# Mutating a minibinder against an ATP synthase subunit

The target is the ATP synthase F1 complex delta/epsilon subunit N-terminal domain-containing protein from Candidatus Acetothermia bacterium.

Target sequence: MFQAVELEIIACDRVVFSAEVESISTRTPEGWLGILPHHAPAAFALGDAPLRIRTAEGERSFRVKNGIVQVSPMKVAILVDEIEEEHAP

Starting minibinder, 88 residues: SHKKIMLQHLRLLYKIAREFKKSKDPKKRKAYARNFRKILKHLRELNEGKFAYPGEPLPPKPGKPPEGEDYFYLSEEQIKELEELVKD

Predicted structure:
């Protein structure tokens, strides 16, 4: 059993995702960013970027547009203009 | 930068407020207001200067937040004005 972090993904009119996750990874203009439990407080701007979320049940993948990642010790919030979940073919 | 991220939060808040004011569907209006308030809560945390940003000094401990060209803060009055944008 590993530690988890609470993740909330918020679009204008809905909460797209709200659950505990094992890890979050995305690409910023500076490179790949991985977020694990107890990450230090930080905020990152995202452009048009992939977003991967690993849960105990597997990996989910999204594509976000004009997002913000806001990390606190207990919770990560991802605020987006647009988001689509990508499914494996 | 702190300033860029604050401005992105504000852009989202005003976008949601516009959709809130345009919508005639009570369920959508409630959803917009709820998400507005969630995003505003995150803006308040950022406004306190507690977050690290790429290429910038670490935020200080509680007390006066960093100042400079790359930083942008709102007053409590400005935050209250934002809260009013989604009240019926």
């Amino acid at each position: 059993m590993f530690q988890a972090v609470e993740l909330e993904i918020i679009a204008c009119d809905r909460v797209v995702f709200s659950a505990e996750v094992e890890s979050i990874s995305t690409r910023t203009p500076e490179g790949w960013l991985g977020i694990l439990p107890h990450h230090a407080p930080a905020a990152f701007a995202l452009g048009d970027a992939p977003l991967r979320i690993r849960t105990a049940e597997g990996e989910r993948s999204f594509r976000v547009k004009n997002g913000i990642v806001q990390v606190s010790p207990m919770k990560v919030a991802i605020l987006v203009d647009e988001i689509e979940e990508e499914h494996a073919p | 930068s702190h300033k860029k991220i604050m401005l992105q939060h504000l852009r989202l808040l005003y976008k949601i407020a516009r959709e809130f004011k345009k919508s005639k569907d009570p369920k959508k209006r409630k959803a917009y207001a709820r998400n507005f308030r969630k995003i505003l809560k995150h803006l308040r945390e950022l406004n306190e200067g507690k977050f690290a940003y790429p290429g910038e000094p670490l935020p200080p401990k509680p007390g006066k937040p960093p100042e400079g060209e790359d930083y942008f803060y709102l007053s409590e009055e400005q935050i209250k004005e934002l809260e009013e944008l989604v009240k019926d």

Every structure and change in binding described here is predicted, not measured.

## Round 1: Lys15 to Met, Phe51 to Asp

The starting design is our first reference. On its first helix, Lys15 touches target Cys12 and forms a salt bridge with Asp81, while its loop residue Phe51 rests on target Pro41, Ala42, Gln70 and Val71. What happens when both change?

Result: The pair is predicted to destabilize the complex severely, and the binder cannot be placed reliably. Losing the salt bridge, putting charge on a largely nonpolar patch, or both could be responsible.

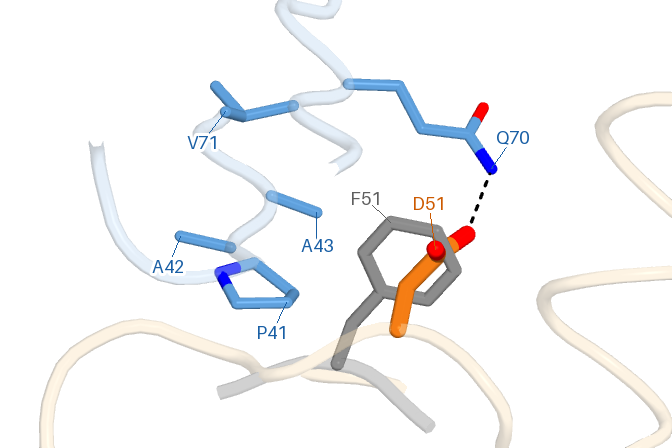
Phe51 to Asp (old side chain gray, new orange), with target Pro41, Ala42, Gln70 and Val71 in blue. The close-ups each come from a single predicted structure, whose polar contacts are dashed; only those that persist from model to model count as bonds in the text.

## Round 2: Arg11 to Lys

Binder Arg11, on the first helix, also forms a salt bridge with target Asp81. How does a shorter positive side chain compare?

Result: The predicted effect is neutral, and Arg11 stays. Lysine makes no lasting contact, suggesting that this bridge is dispensable, though new contacts elsewhere may compensate.

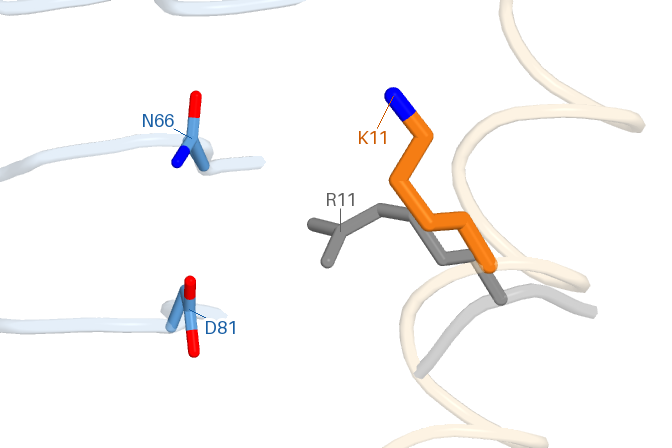
Arg11 to Lys, with target Asn66 and Asp81.

## Round 3: Gln8 to Leu, His9 to Phe

Both first-helix residues touch target Ile68, and His9 also meets target Leu79 and hydrogen-bonds to Gln70. What if both become hydrophobic?

Result: The mutations are predicted to stabilize the complex and enter the reference. The Ile68 and Leu79 contacts persist without the hydrogen bond. Nonpolar side chains probably suit these oily strand residues better, although neither mutation is tested alone.

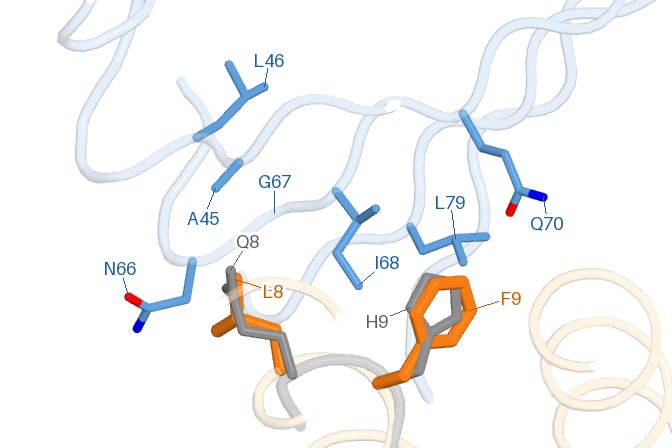
Gln8 to Leu and His9 to Phe, with target Ile68, Gln70 and Leu79.

## Round 4: Leu8 to Gly

Binder Leu8 lies against target Ile68. What does removing its side chain do?

Result: The design scores level with the reference, which keeps Leu8. Glycine only grazes Ile68, so leucine's packing here seems to contribute little.

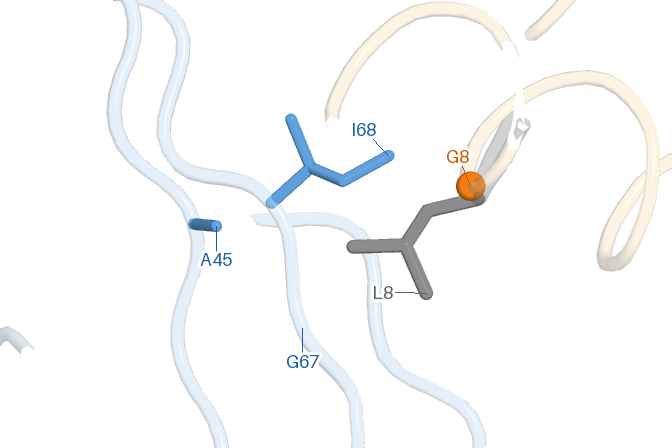
Leu8 to Gly, with target Ala45, Gly67 and Ile68.

## Round 5: Phe9 to Arg, Lys15 to Tyr

Binder Phe9 covers target Ile68 and Leu79, while Lys15 meets target Cys12 and Asp81. What if the first gains a charge and the second loses one?

Result: The design is far less likely to bind, by the model, and no dependable bound arrangement emerges. Burying arginine against hydrophobic residues is plausibly costly, as is giving up lysine's salt bridge.

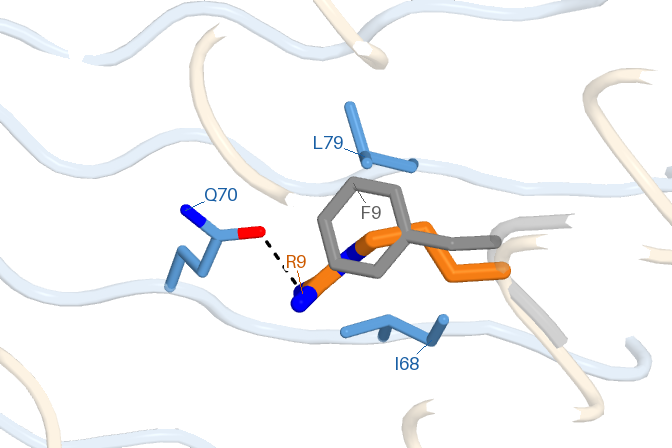
Phe9 to Arg, with target Ile68, Gln70 and Leu79.

## Round 6: Leu8 to Trp, Phe51 to Tyr

In the reference, Leu8 touches target Ile68, and Phe51 touches target Pro41, Ala42 and Gln70. How do larger side chains fare?

Result: Predicted binding is about unchanged, and neither mutation is kept. Tryptophan spreads over target Asn66, Gly67, Ile68, Leu79 and Val80, and tyrosine adds a hydrogen bond to Gln70. Losses elsewhere, including binder Lys15's salt bridge, may cancel these gains.

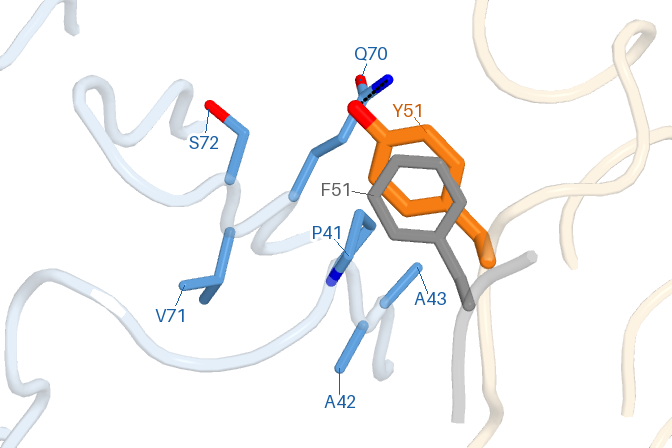
Phe51 to Tyr, with target Pro41, Ala42 and Gln70.

## Round 7: Leu12 to Phe

Binder Leu12, on the first helix, sits against target Leu79. Does an aromatic ring make a difference?

Result: The design scores about the same, so Leu12 remains. Phenylalanine also reaches target Ile68, Val80 and Asp81, but binder Ile5 loses target Ala43. There appears to be room for bulk without much reward.

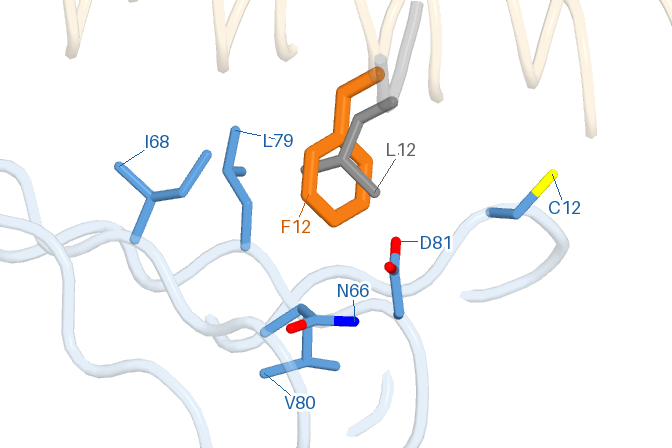
Leu12 to Phe, with target Ile68, Leu79, Val80 and Asp81.

## Round 8: Asn35 to Asp, Lys38 to Tyr

On the binder's second helix, Asn35 hydrogen-bonds to the target backbone at Ala11, Cys12 and Arg14, and Lys38 forms a salt bridge with target Glu8. Both touch target Ile10. What follows from replacing them?

Result: The predicted effect is negative. Aspartate keeps only the Arg14 backbone bond, probably because it lacks asparagine's hydrogen-bond donor. Tyrosine hydrogen-bonds to Glu8 but offers no opposite charge. Either change could explain the decline.

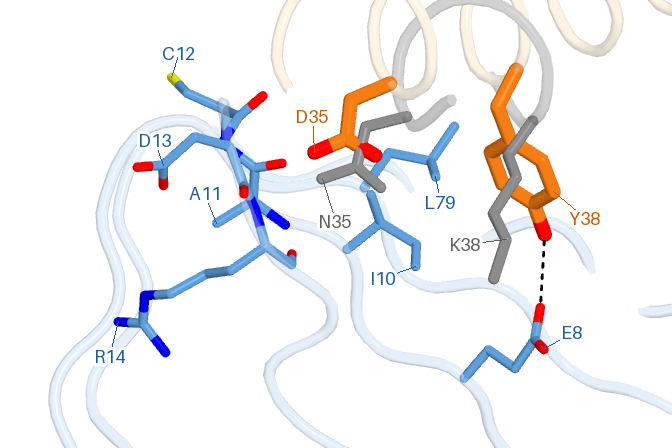
Asn35 to Asp and Lys38 to Tyr, with target Glu8 and Ile10 through Arg14.

## Round 9: Asn35 to His, Lys38 to Val

The reference still has Asn35 on the target backbone and Lys38 paired with target Glu8. What about histidine and valine?

Result: This design is expected to be a weaker binder. Histidine retains only the backbone bond to target Cys12, and valine just brushes target Ile10. The original pair's shape and charge seem to fit this edge better.

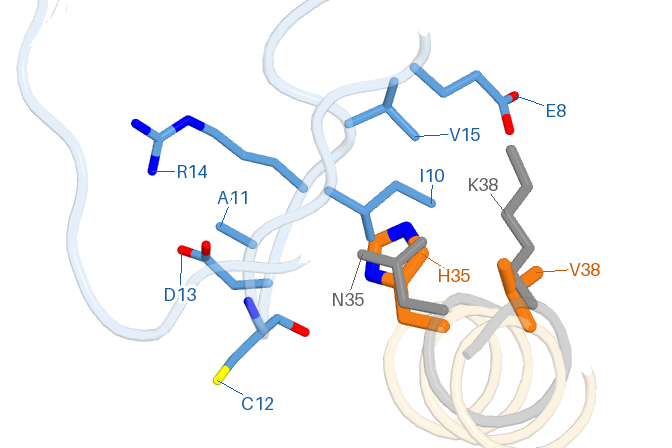
Asn35 to His and Lys38 to Val, with target Glu8, Ile10 and Cys12.

## Round 10: Ala31 to Val, Leu46 to Phe

On the second helix, binder Ala31 has no consistent contact, and Leu46 only skims target Ala43 and Gln70. What does enlarging both do?

Result: The design scores above the reference and replaces it. Phenylalanine settles on Ala43, valine lightly touches target Asp13, and binder His42 gains a hydrogen bond to Gln70. Fuller packing may outweigh binder Asn35's lost bond to target Arg14.

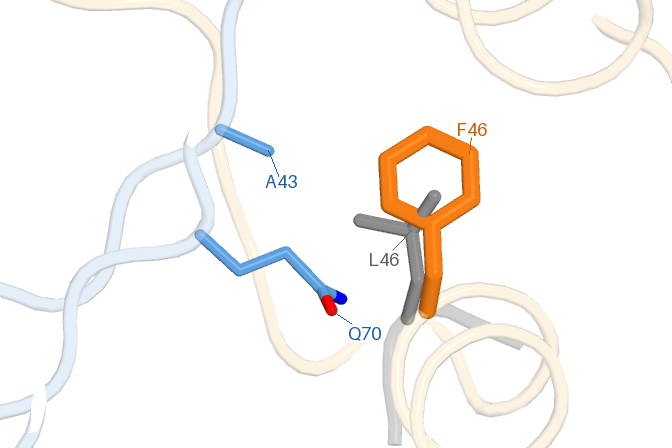
Leu46 to Phe, with target Ala43 and Gln70.

## Round 11: Tyr53 to Ala

Tyr53, in the binder's loop, makes only glancing contact with target Ala43. What if its ring is removed?

Result: The predicted effect is positive, and Ala53 joins the reference. Alanine's own contact is just as faint, but binder Pro54 moves from target Phe44 to Glu30, and binder Pro60 meets target Pro41. The smaller residue may let the loop settle differently.

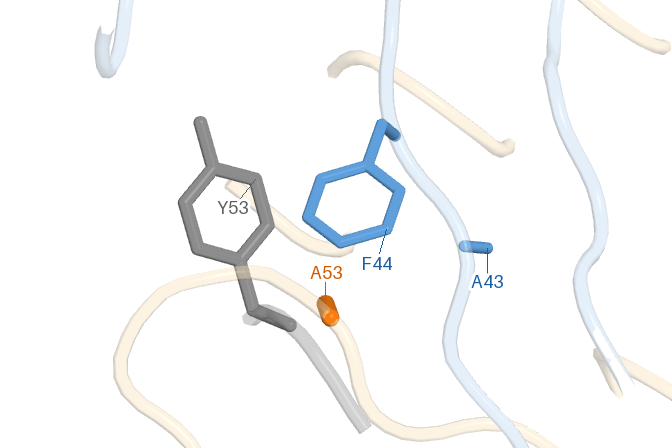
Tyr53 to Ala, with target Ala43 and Phe44.

## Round 12: Lys15 to Tyr

Binder Lys15 now holds target Asp81 through packing, a salt bridge and a hydrogen bond to its backbone. What does tyrosine do as the only mutation?

Result: It is predicted to destabilize the complex. Tyrosine rests on target Cys12 and abandons Asp81, suggesting that lysine's charge and hydrogen bonding matter here.

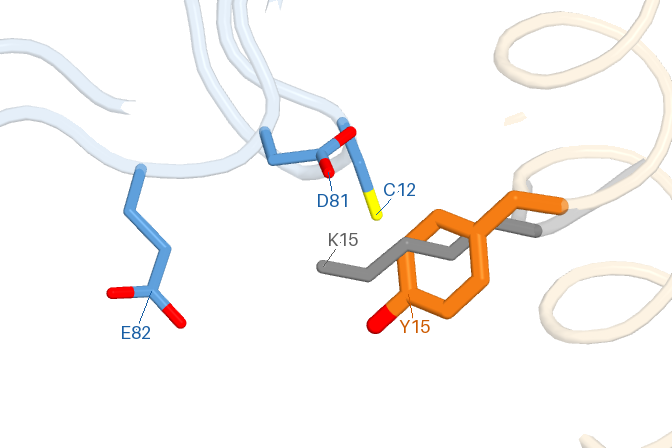
Lys15 to Tyr, with target Cys12, Asp81 and Glu82.

## Round 13: Leu8 to Gln, Leu12 to Glu

Binder Leu8 now contacts target Ala45 and Ile68, and Leu12 contacts target Leu79 and Asp81. How do polar replacements compare?

Result: The design scores far below the reference. Glutamine hydrogen-bonds to the target backbone at Asn66 and Gly67, while glutamate puts negative charge beside Asp81. Given position 8's earlier tolerance, repulsion at position 12 is the likelier cause, though it is not isolated.

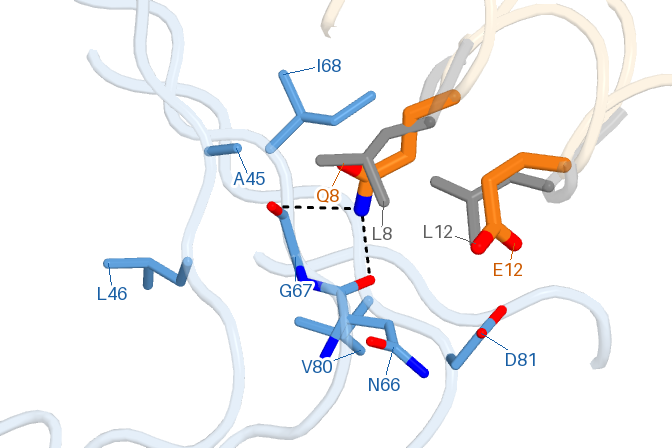
Leu8 to Gln and Leu12 to Glu, with target Asn66, Gly67, Ile68 and Asp81.

## Round 14: Phe51 to Met, Leu58 to Arg

In the binder's loop, Phe51 lies on target Pro41, Ala42, Gln70 and Val71, and Leu58 on target Ala40. What do more flexible side chains bring?

Result: The design is less likely to bind, by the model. Methionine misses Val71, arginine finds no regular partner, and binder Ala52 loses its backbone bond to Pro41. Together the mutations may loosen the loop.

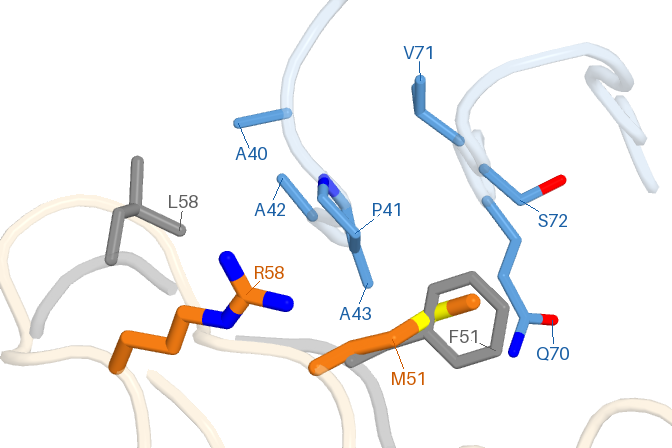
Phe51 to Met and Leu58 to Arg, with target Ala40, Pro41, Gln70 and Val71.

## Round 15: Phe46 to Leu, Pro59 to Glu

Binder Phe46 presses on target Ala43, while loop residue Pro59 hardly reaches target Ala40. What if leucine returns and proline becomes glutamate?

Result: A weaker binder is expected. Leucine makes only marginal contact, glutamate makes none that lasts, and binder Ala52 and Pro60 lose interactions with target Pro41. The aromatic ring, proline's rigidity, or both may support the loop.

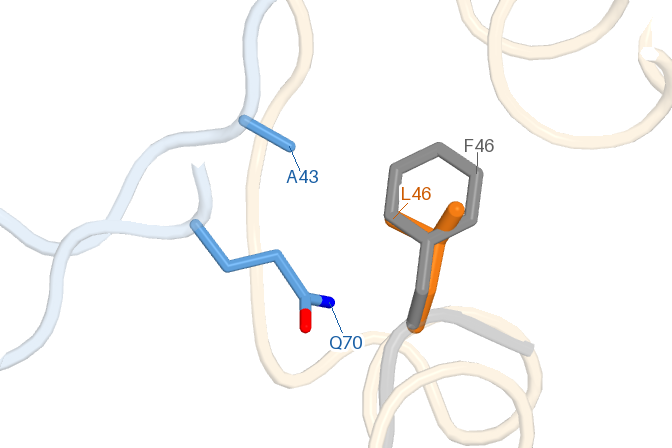
Phe46 to Leu, with target Ala43 and Gln70.

## Round 16: Leu8 to Glu, Leu12 to Phe

Binder Leu8 touches target Ala45 and Ile68, and Leu12 touches target Leu79 and Asp81. How does an acid combine with an aromatic ring?

Result: The design scores below the reference. Phenylalanine again spreads its contacts, but glutamate keeps only Ile68, and binder Lys15 loses its packing and backbone bond with Asp81. Phe12 alone is neutral in an earlier reference, so suspicion falls on glutamate or the combination.

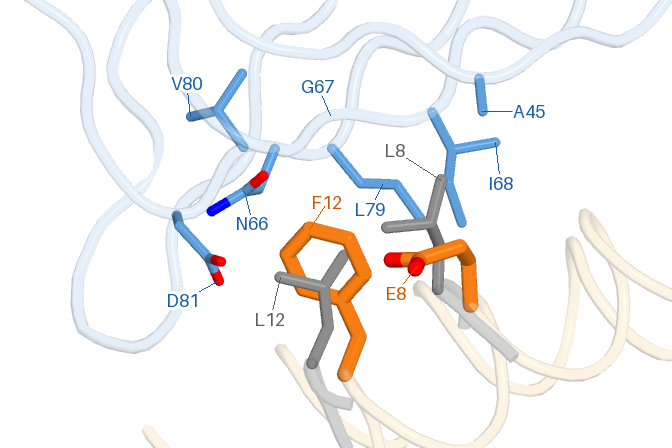
Leu8 to Glu and Leu12 to Phe, with target Ala45, Ile68, Leu79 and Asp81.

## What this target wants from a binder

The best design comes from round 11 and is expected to be a far stronger binder than the start, with a confidently predicted interface. It carries Gln8 to Leu, His9 to Phe, Ala31 to Val, Leu46 to Phe and Tyr53 to Ala.

Final sequence: SHKKIMLLFLRLLYKIAREFKKSKDPKKRKVYARNFRKILKHLREFNEGKFAAPGEPLPPKPGKPPEGEDYFYLSEEQIKELEELVKD

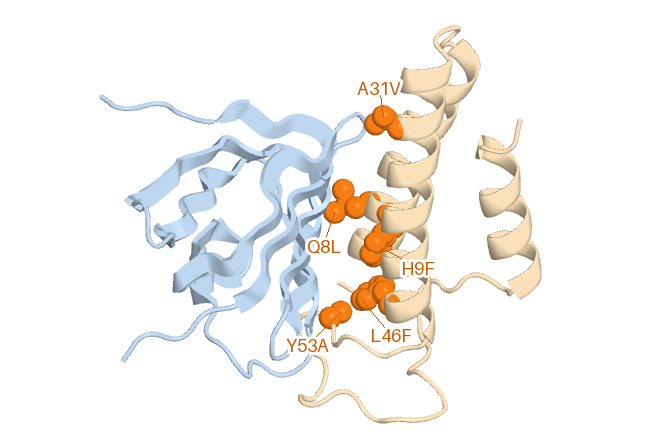
The final complex, with the target pale blue, the binder pale orange and mutated side chains as orange spheres.

The predictions favor a hydrophobic center, with binder Phe9, Leu12 and Ile39 covering the target's Ile10, Ile68 and Leu79 patch. Around it they favor specific polar partners: binder Lys15 for target Asp81, Lys38 for target Glu8, and Asn35 for the target backbone at Ala11 and Cys12.

Along target Ala40 to Ala43, the preferred binder has aromatic rings at 46 and 51, a small residue at 53, and a loop that preserves Ala52's backbone hydrogen bonds. Several of these preferences rest on paired mutations, so individual contributions remain uncertain.

The predictions argue against charge at binder positions 9 and 51, and against acids at 12 and possibly 8. Extra bulk at 8 or 12 adds contacts without an evident gain in predicted binding.